Nanobody mutations at the surface of PilZ

The target is the pilus assembly protein PilZ from Gammaproteobacteria, possibly a single domain of it, and the binder is a 125-residue nanobody.

Target sequence: MSELRKSQRTMLKCRMRVTHTEIGQIEVKSRDISDGGIFLMTDEFELPPIGSILEGQVQGMMDDAPIIKMEIVRVEADGVGLRFILDDKDSD

Starting nanobody: QVQLQESGGGLVQPGGSLRLSCAASGLTSSINTMGWFRQAPGKEREFVAMIMLLLGIIDYADSVKGRFTISRDNGKNTVYLQMDSLKPEDTAVYYCAAKYTIKGLGNGAEEYESWGQGTQVTVSS

Co-folded model of the target and the binder:
Amino acid sequence: MSELRKSQRTMLKCRMRVTHTEIGQIEVKSRDISDGGIFLMTDEFELPPIGSILEGQVQGMMDDAPIIKMEIVRVEADGVGLRFILDDKDSD
Amino acid sequence: QVQLQESGGGLVQPGGSLRLSCAASGLTSSINTMGWFRQAPGKEREFVAMIMLLLGIIDYADSVKGRFTISRDNGKNTVYLQMDSLKPEDTAVYYCAAKYTIKGLGNGAEEYESWGQGTQVTVSS
């Protein structure tokens, strides 16, 4: 018996500012989140391909929310799944 | 394991304000989310607010939206709960809590793995 996913997903609707050199800065909404990643609804925007790294920042909640690097790992018709870039040792 | 210590509770008149603090110590780099819960006499412990530290994602119980604000100190593992426009119904012991993985957002107290001792907030007319 196999499972489709190991990580649990939580439905979450929040606004995200996403930045990338090829797309500039856009605002999208999330669909769900897990410990390792987030799904963003991007159906009105053309995004870079799988493997591209974006910067994301939650809007309208914390005044100085962190900017987080994320990698596109899955593309669906209405959005993209991204994993958080959380390397333990790769800081400098 | 982390250790959580609340402070800032007390007695305040209706319409007043109070700020709670929760300082985390120990293996604090493993914390995913910090939150506030409260328990009034004769009631079950209920969710108040939370902040997911990685992204700064915040959620509130409907009963406190617009009156309470959760925030954090980036230089330390301290979260705050600013409570404005306090009502007698806000009287409770307020607990700080932490969880190390995201399993859900909102009022799942059983998802939180570390708890403080609680601080009493009393709003009396």
């Amino acid at each position: 018996m196999s499972e489709l996913r190991k990580s649990q997903r939580t439905m979450l609707k929040c606004r995200m500012r996403v930045t990338h050199t090829e797309i500039g800065q856009i605002e999208v909404k999330s669909r769900d989140i897990s410990d390792g990643g987030i799904f963003l609804m991007t159906d009105e925007f053309e995004l870079p391909p799988i493997g591209s790294i974006l910067e994301g920042q939650v809007q309208g909640m914390m005044d100085d929310a962190p900017i987080i690097k994320m990698e596109i790992v899955r593309v669906e018709a209405d959005g993209v799944g991204l994993r958080f870039i959380l390397d333990d040792k790769d800081s400098d | 394991q982390v250790q959580l210590q609340e402070s800032g509770g007390g007695l305040v008149q209706p319409g007043g304000s109070l700020r709670l603090s929760c300082a985390a110590s120990g293996l604090t780099s493993s914390i995913n989310t910090m939150g506030w819960f409260r328990q009034a006499p004769g009631k079950e412990r209920e969710f108040v607010a939370m902040i997911m530290l990685l992204l700064g994602i915040i959620d509130y119980a409907d009963s406190v939206k617009g009156r309470f604000t959760i925030s954090r100190d980036n230089g330390k593992n301290t979260v705050y709960l600013q409570m404005d426009s306090l009502k007698p119904e806000d009287t409770a012991v307020y607990y700080c809590a932490a969880k190390y993985t995201i399993k859900g957002l909102g009022n799942g107290a059983e998802e939180y793995e570390s708890w403080g001792q609680g601080t009493q907030v009393t709003v009396s007319s």

Numbering runs sequentially along each chain, with no antibody scheme. The site on the target combines strand residues T10, L12, C14, I33, S34, V58, I68 and F84 with loop residues Q8, R9, D35, M61, M62, A65, P66 and L86. The nanobody meets it mainly through CDR2 and CDR3. All structures and effects on binding described here are computed, and none is measured. Each step mutates the template, the best nanobody so far, and is compared with it.

Step 1. CDR1 receives two mutations, N to K at position 32 and T to I at position 33. N32 only grazes the target's D35, and T33 has no lasting contact. The variant is predicted to bind more tightly and becomes the template. Neither new side chain holds the target steadily, but the binder's T101 gains a hydrogen bond to D35. The benefit may be indirect, or may come from placing a positive charge near that aspartate; the two mutations cannot be separated.

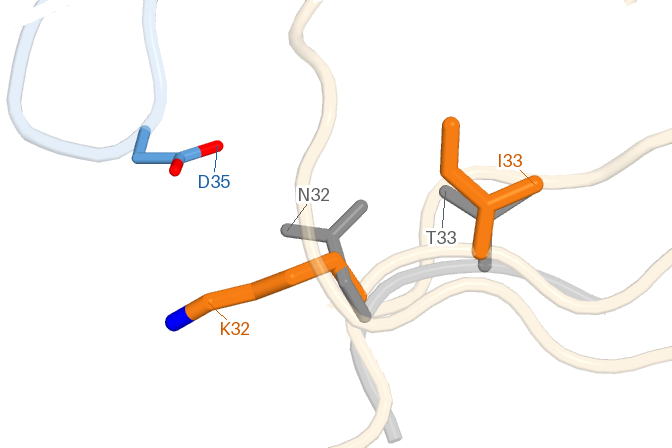
N to K at position 32 and T to I at position 33 near the target's D35, with old side chains gray, new ones orange and target residues blue. The close-ups each come from a single predicted structure, whose polar contacts are dashed; some don't hold up in repeat predictions, and the text doesn't count them.

Step 2. The mutations are M to I at position 52 in CDR2 and K to Y at position 103 in CDR3. M52 rests against the target's I33, and K103 against its Q8. By the score the pair is superior, and both are carried forward. Y103 stays on Q8, while I52 just brushes the target's L12. The binder's L55 shifts from I68 to I33, and its I102 loses packing against D35. A flat ring may suit Q8 better than a flexible lysine, though the CDR2 rearrangement could matter as much.

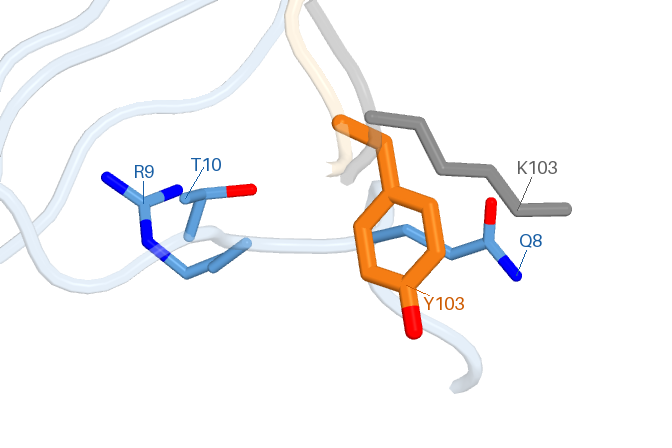
K to Y at position 103, with the target's Q8, R9 and T10.

Step 3. I goes to F at position 102. This CDR3 isoleucine lies against the target's I33 and S34, and its backbone hydrogen-bonds to D35. The result is expected to be a far weaker binder, so the template stands. F102 keeps those contacts and adds packing on D35 and a backbone hydrogen bond to the target's T10, but the binder's L55 loses I33. The ring is probably too bulky to fit without disturbing its neighbors, whatever contacts it adds.

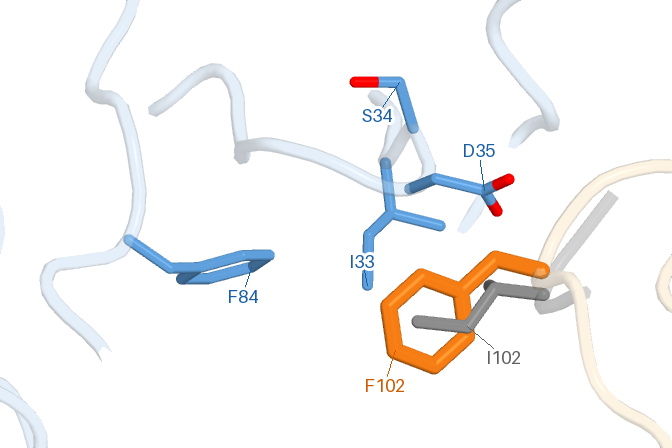
I to F at position 102, with the target's I33, S34, D35 and F84.

Step 4. This step pairs T to N at position 28 with T to S at position 101. T28 makes no stable contact, and T101 hydrogen-bonds to the target's D35. The variant is predicted to bind more weakly and is dropped. N28 also stays off the target and S101 keeps the bond, so the contacts do not explain the loss. Threonine's methyl group may help hold CDR3 in shape, but that mutation is not tested alone.

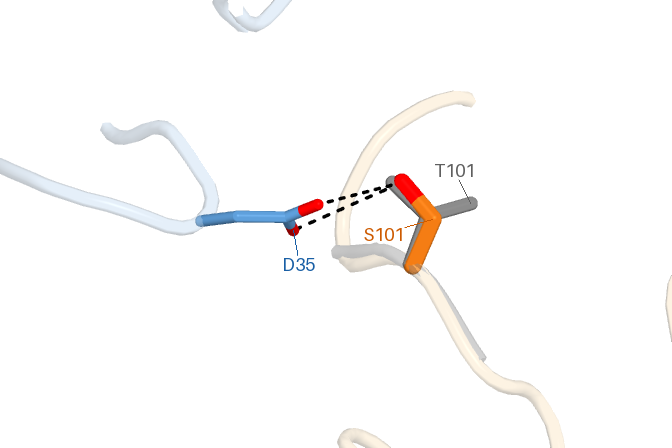
T to S at position 101, with the target's D35.

Step 5. I becomes V at position 58, where the CDR2 isoleucine leans on the target's M62. Predicted binding is about the same, and the template is kept. V58 makes only glancing contact with the target's M61, while the binder's I51 takes up M62 and framework residue R72 lets it go. A neighbor can apparently compensate for the shorter side chain.

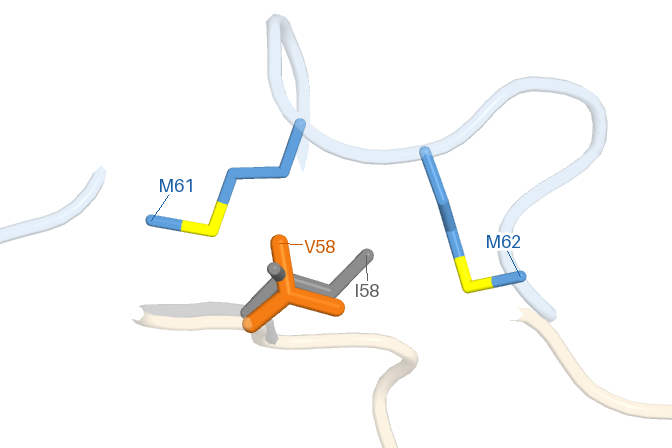
I to V at position 58, with the target's M61 and M62.

Step 6. The mutations are L to I at position 55 and I to M at position 102. L55 contacts the target's I33 and F84, while I102 contacts I33 and S34 and bonds through its backbone to D35. This combination is inferior by the score and is set aside. I55 keeps its partners and adds the target's V58; M102 keeps the backbone bond and I33 but trades S34 for D35. Both replacements are hydrophobic, so the cost probably lies in shape or flexibility, at either position.

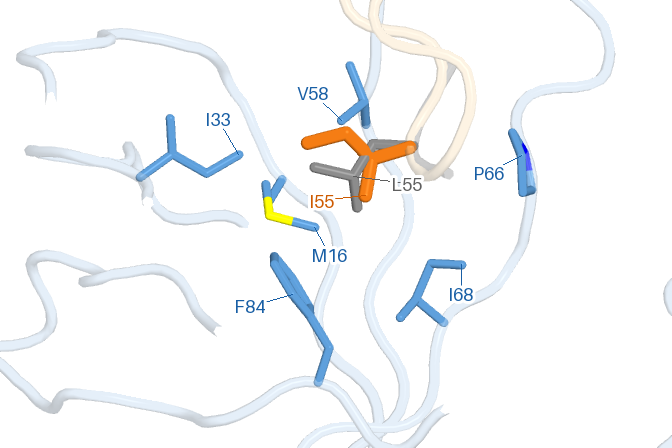
L to I at position 55, with target residues including I33, V58 and F84.

Step 7. I changes to Q at position 102, replacing the side chain that covers the target's I33 and S34. The variant is predicted to bind far more weakly and is discarded. Q102 keeps the backbone bond to D35, packs against that residue and hydrogen-bonds to the backbone of S34, but it leaves I33. The binder's K32 also loses a contact it has with D35 in the template. The new polar bond seems a poor exchange for hydrophobic burial.

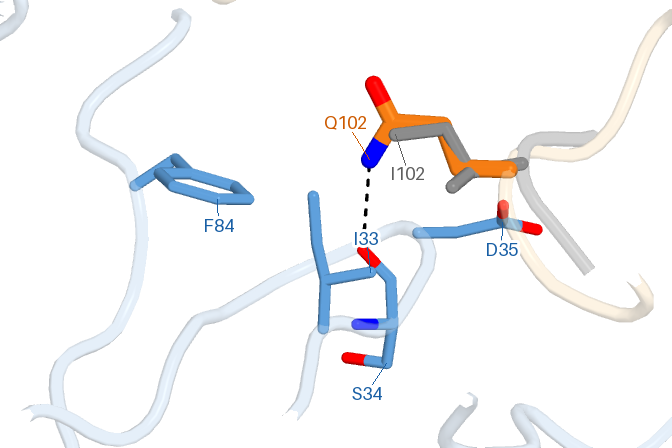
I to Q at position 102, with the target's I33, S34, D35 and F84.

Step 8. T is replaced by H at position 28, a CDR1 residue with no regular partner on the target. The score is essentially unchanged, and T28 stays. H28 reaches the target's D92, hydrogen-bonding and packing with it. D92 is the last residue of the chain and is likely to be mobile and exposed, which may be why the contact is worth so little.

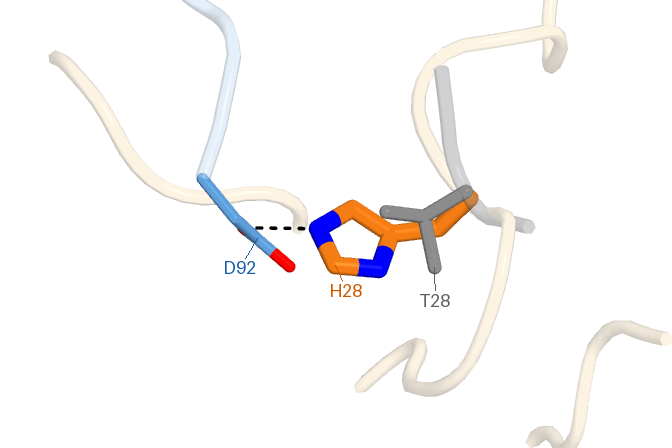
T to H at position 28, with the target's D92.

Step 9. L to I at position 54 comes together with I to E at position 102. L54 sits against the target's I68, F84 and L86, and I102 against I33 and S34, beside D35. The variant is expected to be a far weaker binder and is not kept. Its placement is too uncertain for contacts to be read. A carboxylate next to D35 would plausibly be repelled and costly to bury, although the altered branching at position 54 may contribute.

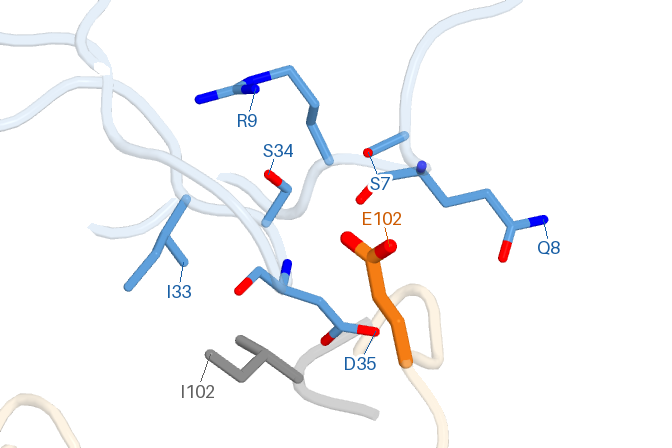
I to E at position 102, with the variant laid onto the template's pose and target residues including I33, S34 and D35.

Step 10. N becomes R at position 107, a CDR3 residue with no persistent target contact. This variant is predicted to bind more tightly and is the new template. R107 makes no persistent contact either, but the binder's L55 regains the target's I68. The contacts give no direct explanation. Arginine may alter the loop's conformation, or offer long-range attraction to a target that is acidic overall.

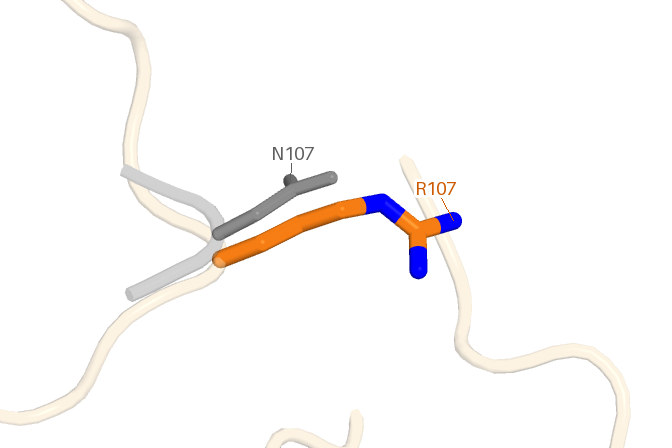
N to R at position 107, with no target residue close enough to be drawn.

Step 11. Adjacent CDR2 residues change, L to F at position 55 and G to S at position 56. L55 nestles among the target's I33, I68 and F84, and G56 skims M61, M62 and P66. The pair is inferior by the score, leaving the template as it is. F55 keeps the leucine's partners and adds the target's M16 and V58, while S56 presses on M62 and P66. The extra bulk may crowd the site, or the loop may need glycine's backbone freedom.

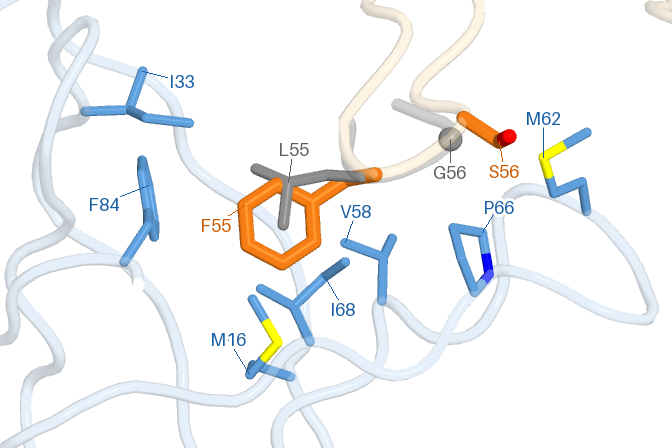
L to F at position 55 and G to S at position 56, with target residues including M16, I33, M62, P66 and F84.

Step 12. The mutations are L to W at position 54 and I to V at position 57. L54 contacts the target's I68, F84 and L86, and I57 its L12, V58 and M61. Predicted binding is weaker, and neither is retained. V57 keeps the same partners, but W54 loses L86. The binder's L55 slides from I33 and F84 to V58, and its I102 picks up D35. Tryptophan may displace the neighboring leucine, though valine may also fill its space less well.

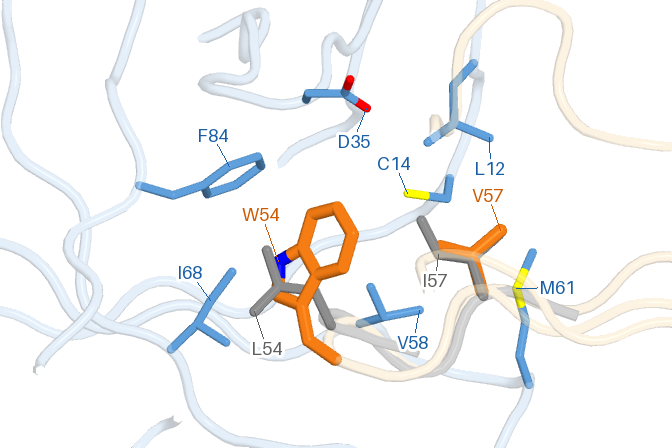
I to V at position 57 and L to W at position 54, with target residues including L12, V58, M61, I68 and F84.

Step 13. Here I to K at position 51 accompanies I to V at position 57. I51 lightly touches the target's M62, and I57 lies against L12, V58 and M61. The variant is expected to be a weaker binder and is dropped. K51 forms a salt bridge with the target's D63, but V57 loses M61. Elsewhere the binder's I58 and R72 release M62 and its I102 releases S34, while L55 gains V58. An exposed salt bridge probably cannot repay the lost packing around the methionines.

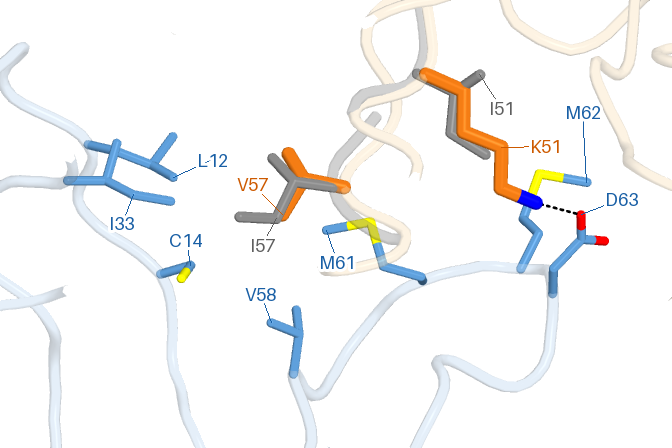
I to V at position 57 and I to K at position 51, with target residues including L12, V58, M61, M62 and D63.

Step 14. CDR3 takes T to R at position 101 and G to L at position 104. T101 hydrogen-bonds to the target's D35, and the backbone of G104 to its T10. By the score the variant is inferior, and the template stands. Both bonds disappear: R101 merely grazes Q8 and D35, and L104 grazes T10. Small residues probably allow the close approach these bonds need, and arginine forms no salt bridge despite the nearby aspartate.

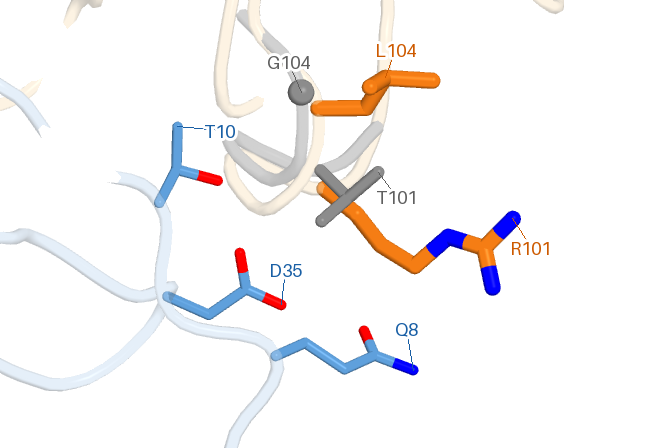
T to R at position 101 and G to L at position 104, with the target's Q8, T10 and D35.

Step 15. The mutations are L to Y at position 53 and L to Q at position 105. L53 has a marginal contact with the target's P66, and L105 rests on its T10. The variant is predicted to bind far more weakly and is discarded. Y53 remains marginal at P66, while Q105 leaves T10 and only brushes the target's R9 and M11. Lost hydrophobic cover on that strand is the more visible cause, but the tyrosine may also disturb CDR2.

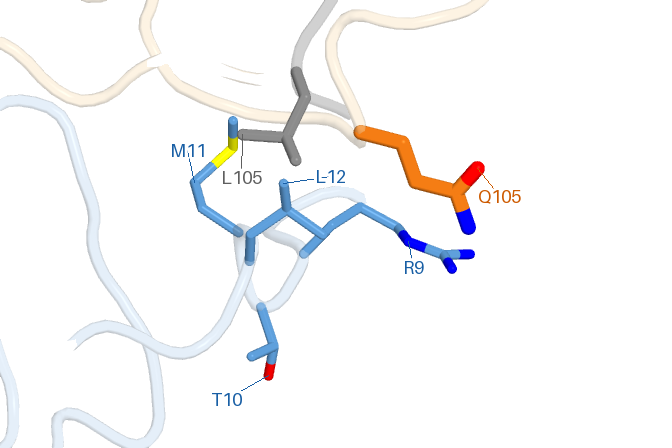
L to Q at position 105, with the target's R9, T10, M11 and L12.

Step 16. I to L at position 57 is combined with I to N at position 102. I57 touches the target's L12, V58 and M61; I102 touches I33 and S34, with its backbone bonded to D35. The result is far inferior by the score and is not kept. L57 exchanges V58 for the target's C14. N102 retains the old contacts, adds packing on D35 and bonds to the S34 backbone, while the binder's L105 loses T10. As with glutamine, an amide probably substitutes poorly for isoleucine, though L57 may share the blame.

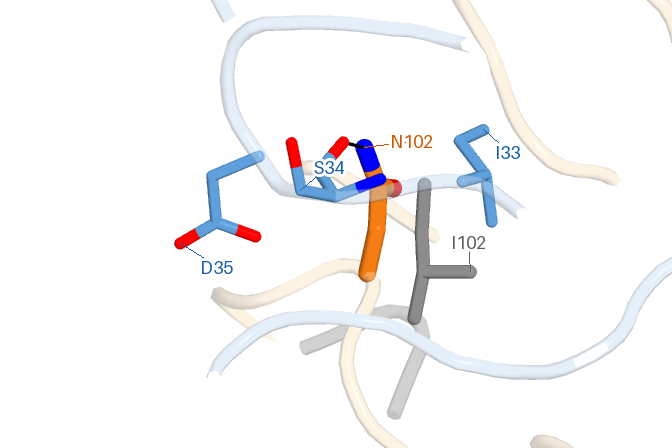
I to N at position 102, with the target's I33, S34 and D35.

Step 17. G goes to N at position 104 and L to V at position 105. Both old residues engage the target's T10, G104 by a backbone hydrogen bond and L105 by packing. The variant is expected to be a far weaker binder, so the template is unchanged. Both interactions survive, leaving the loss unexplained by contacts. Asparagine may strain a turn suited to glycine, or valine may bury less surface than leucine.

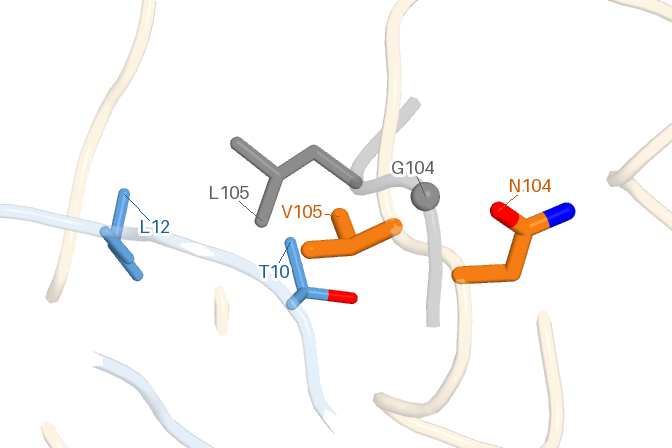
L to V at position 105 and G to N at position 104, with the target's T10 and L12.

Step 18. G becomes L at position 56, where the glycine passes lightly over the target's M61, M62 and P66. This mutation is predicted to weaken binding and is left behind. L56 packs against M62, A65 and P66, and the binder's I58 gains M61, but its L55 loses I33 and its R72 loses M62. Taken with the serine in step 11, this suggests that a side chain here pushes CDR2 out of its preferred fit.

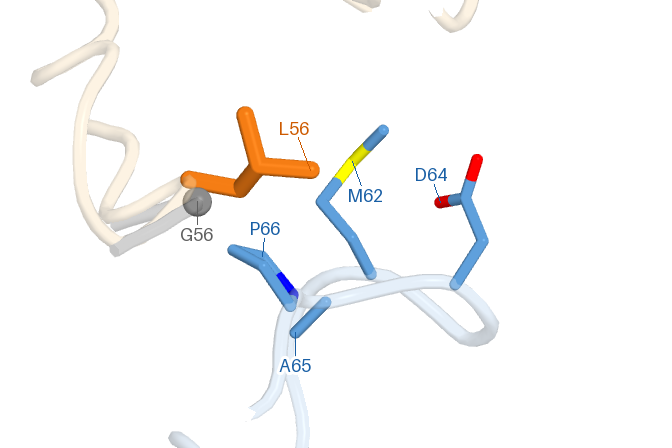
G to L at position 56, with the target's M62, D64, A65 and P66.

Step 19. I changes to L at position 57 on its own, at the contact with the target's L12, V58 and M61. The variant is inferior by the score, and I57 stays. L57 again swaps V58 for C14. The binder's L55 picks up V58, while its L54 loses L86 and its R72 loses M62. The two side chains are isomers, so branching appears to matter. The loss is smaller than in step 16, implying that N102 adds a cost of its own there.

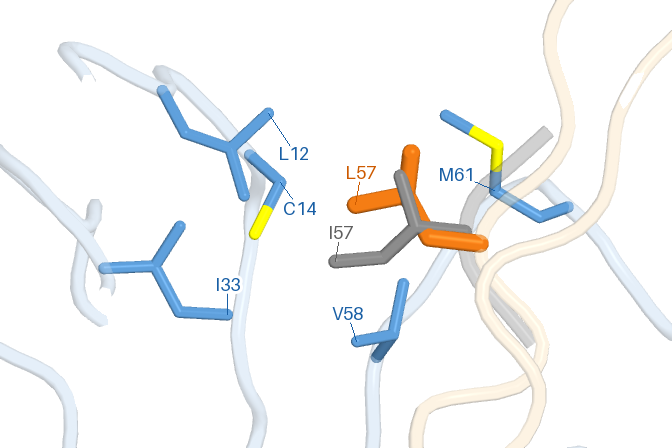
I to L at position 57, with the target's L12, C14, I33, V58 and M61.

The best design is the template from step 10, which is predicted to bind far more tightly than the starting nanobody and has a confidently modelled interface. It carries N to K at position 32, T to I at position 33, M to I at position 52, K to Y at position 103 and N to R at position 107.

Final nanobody: QVQLQESGGGLVQPGGSLRLSCAASGLTSSIKIMGWFRQAPGKEREFVAMIILLLGIIDYADSVKGRFTISRDNGKNTVYLQMDSLKPEDTAVYYCAAKYTIYGLGRGAEEYESWGQGTQVTVSS

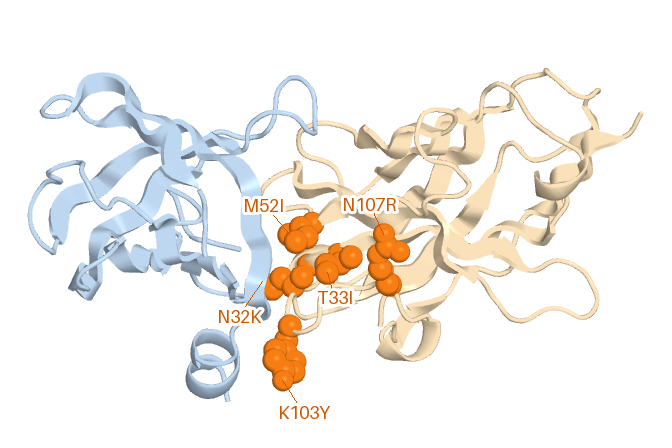
The whole final complex, with the target pale blue, the binder pale orange and side chains that differ from the start as orange spheres.

For this target, the predictions favor medium-sized aliphatic side chains in CDR2. The binder's L54 covers the target's I68, F84 and L86, its L55 covers I33, I68 and F84, and its I57 covers L12, V58 and M61. Glycine is preferred at position 56. The binder's I58 and R72 meet the target's M62, and position 58 tolerates valine.

In CDR3, the predictions favor isoleucine at position 102, against the target's I33 and S34 with a backbone bond to D35; every variant that replaces it fares worse. Around it, the binder's T101 hydrogen-bonds to D35, Y103 lies against Q8 and R9, and G104 and L105 hold T10, though these residues are only tested in paired mutations. The binder's K32 ends up against D35, and its R107 helps without a steady contact.

The predictions argue against aromatic, polar or acidic residues at position 102, and against variants that enlarge positions 54 to 56, replace G104, or put a shorter or polar residue at position 105. Extra contacts and peripheral polar bonds count for little when the existing hydrophobic fit is disturbed.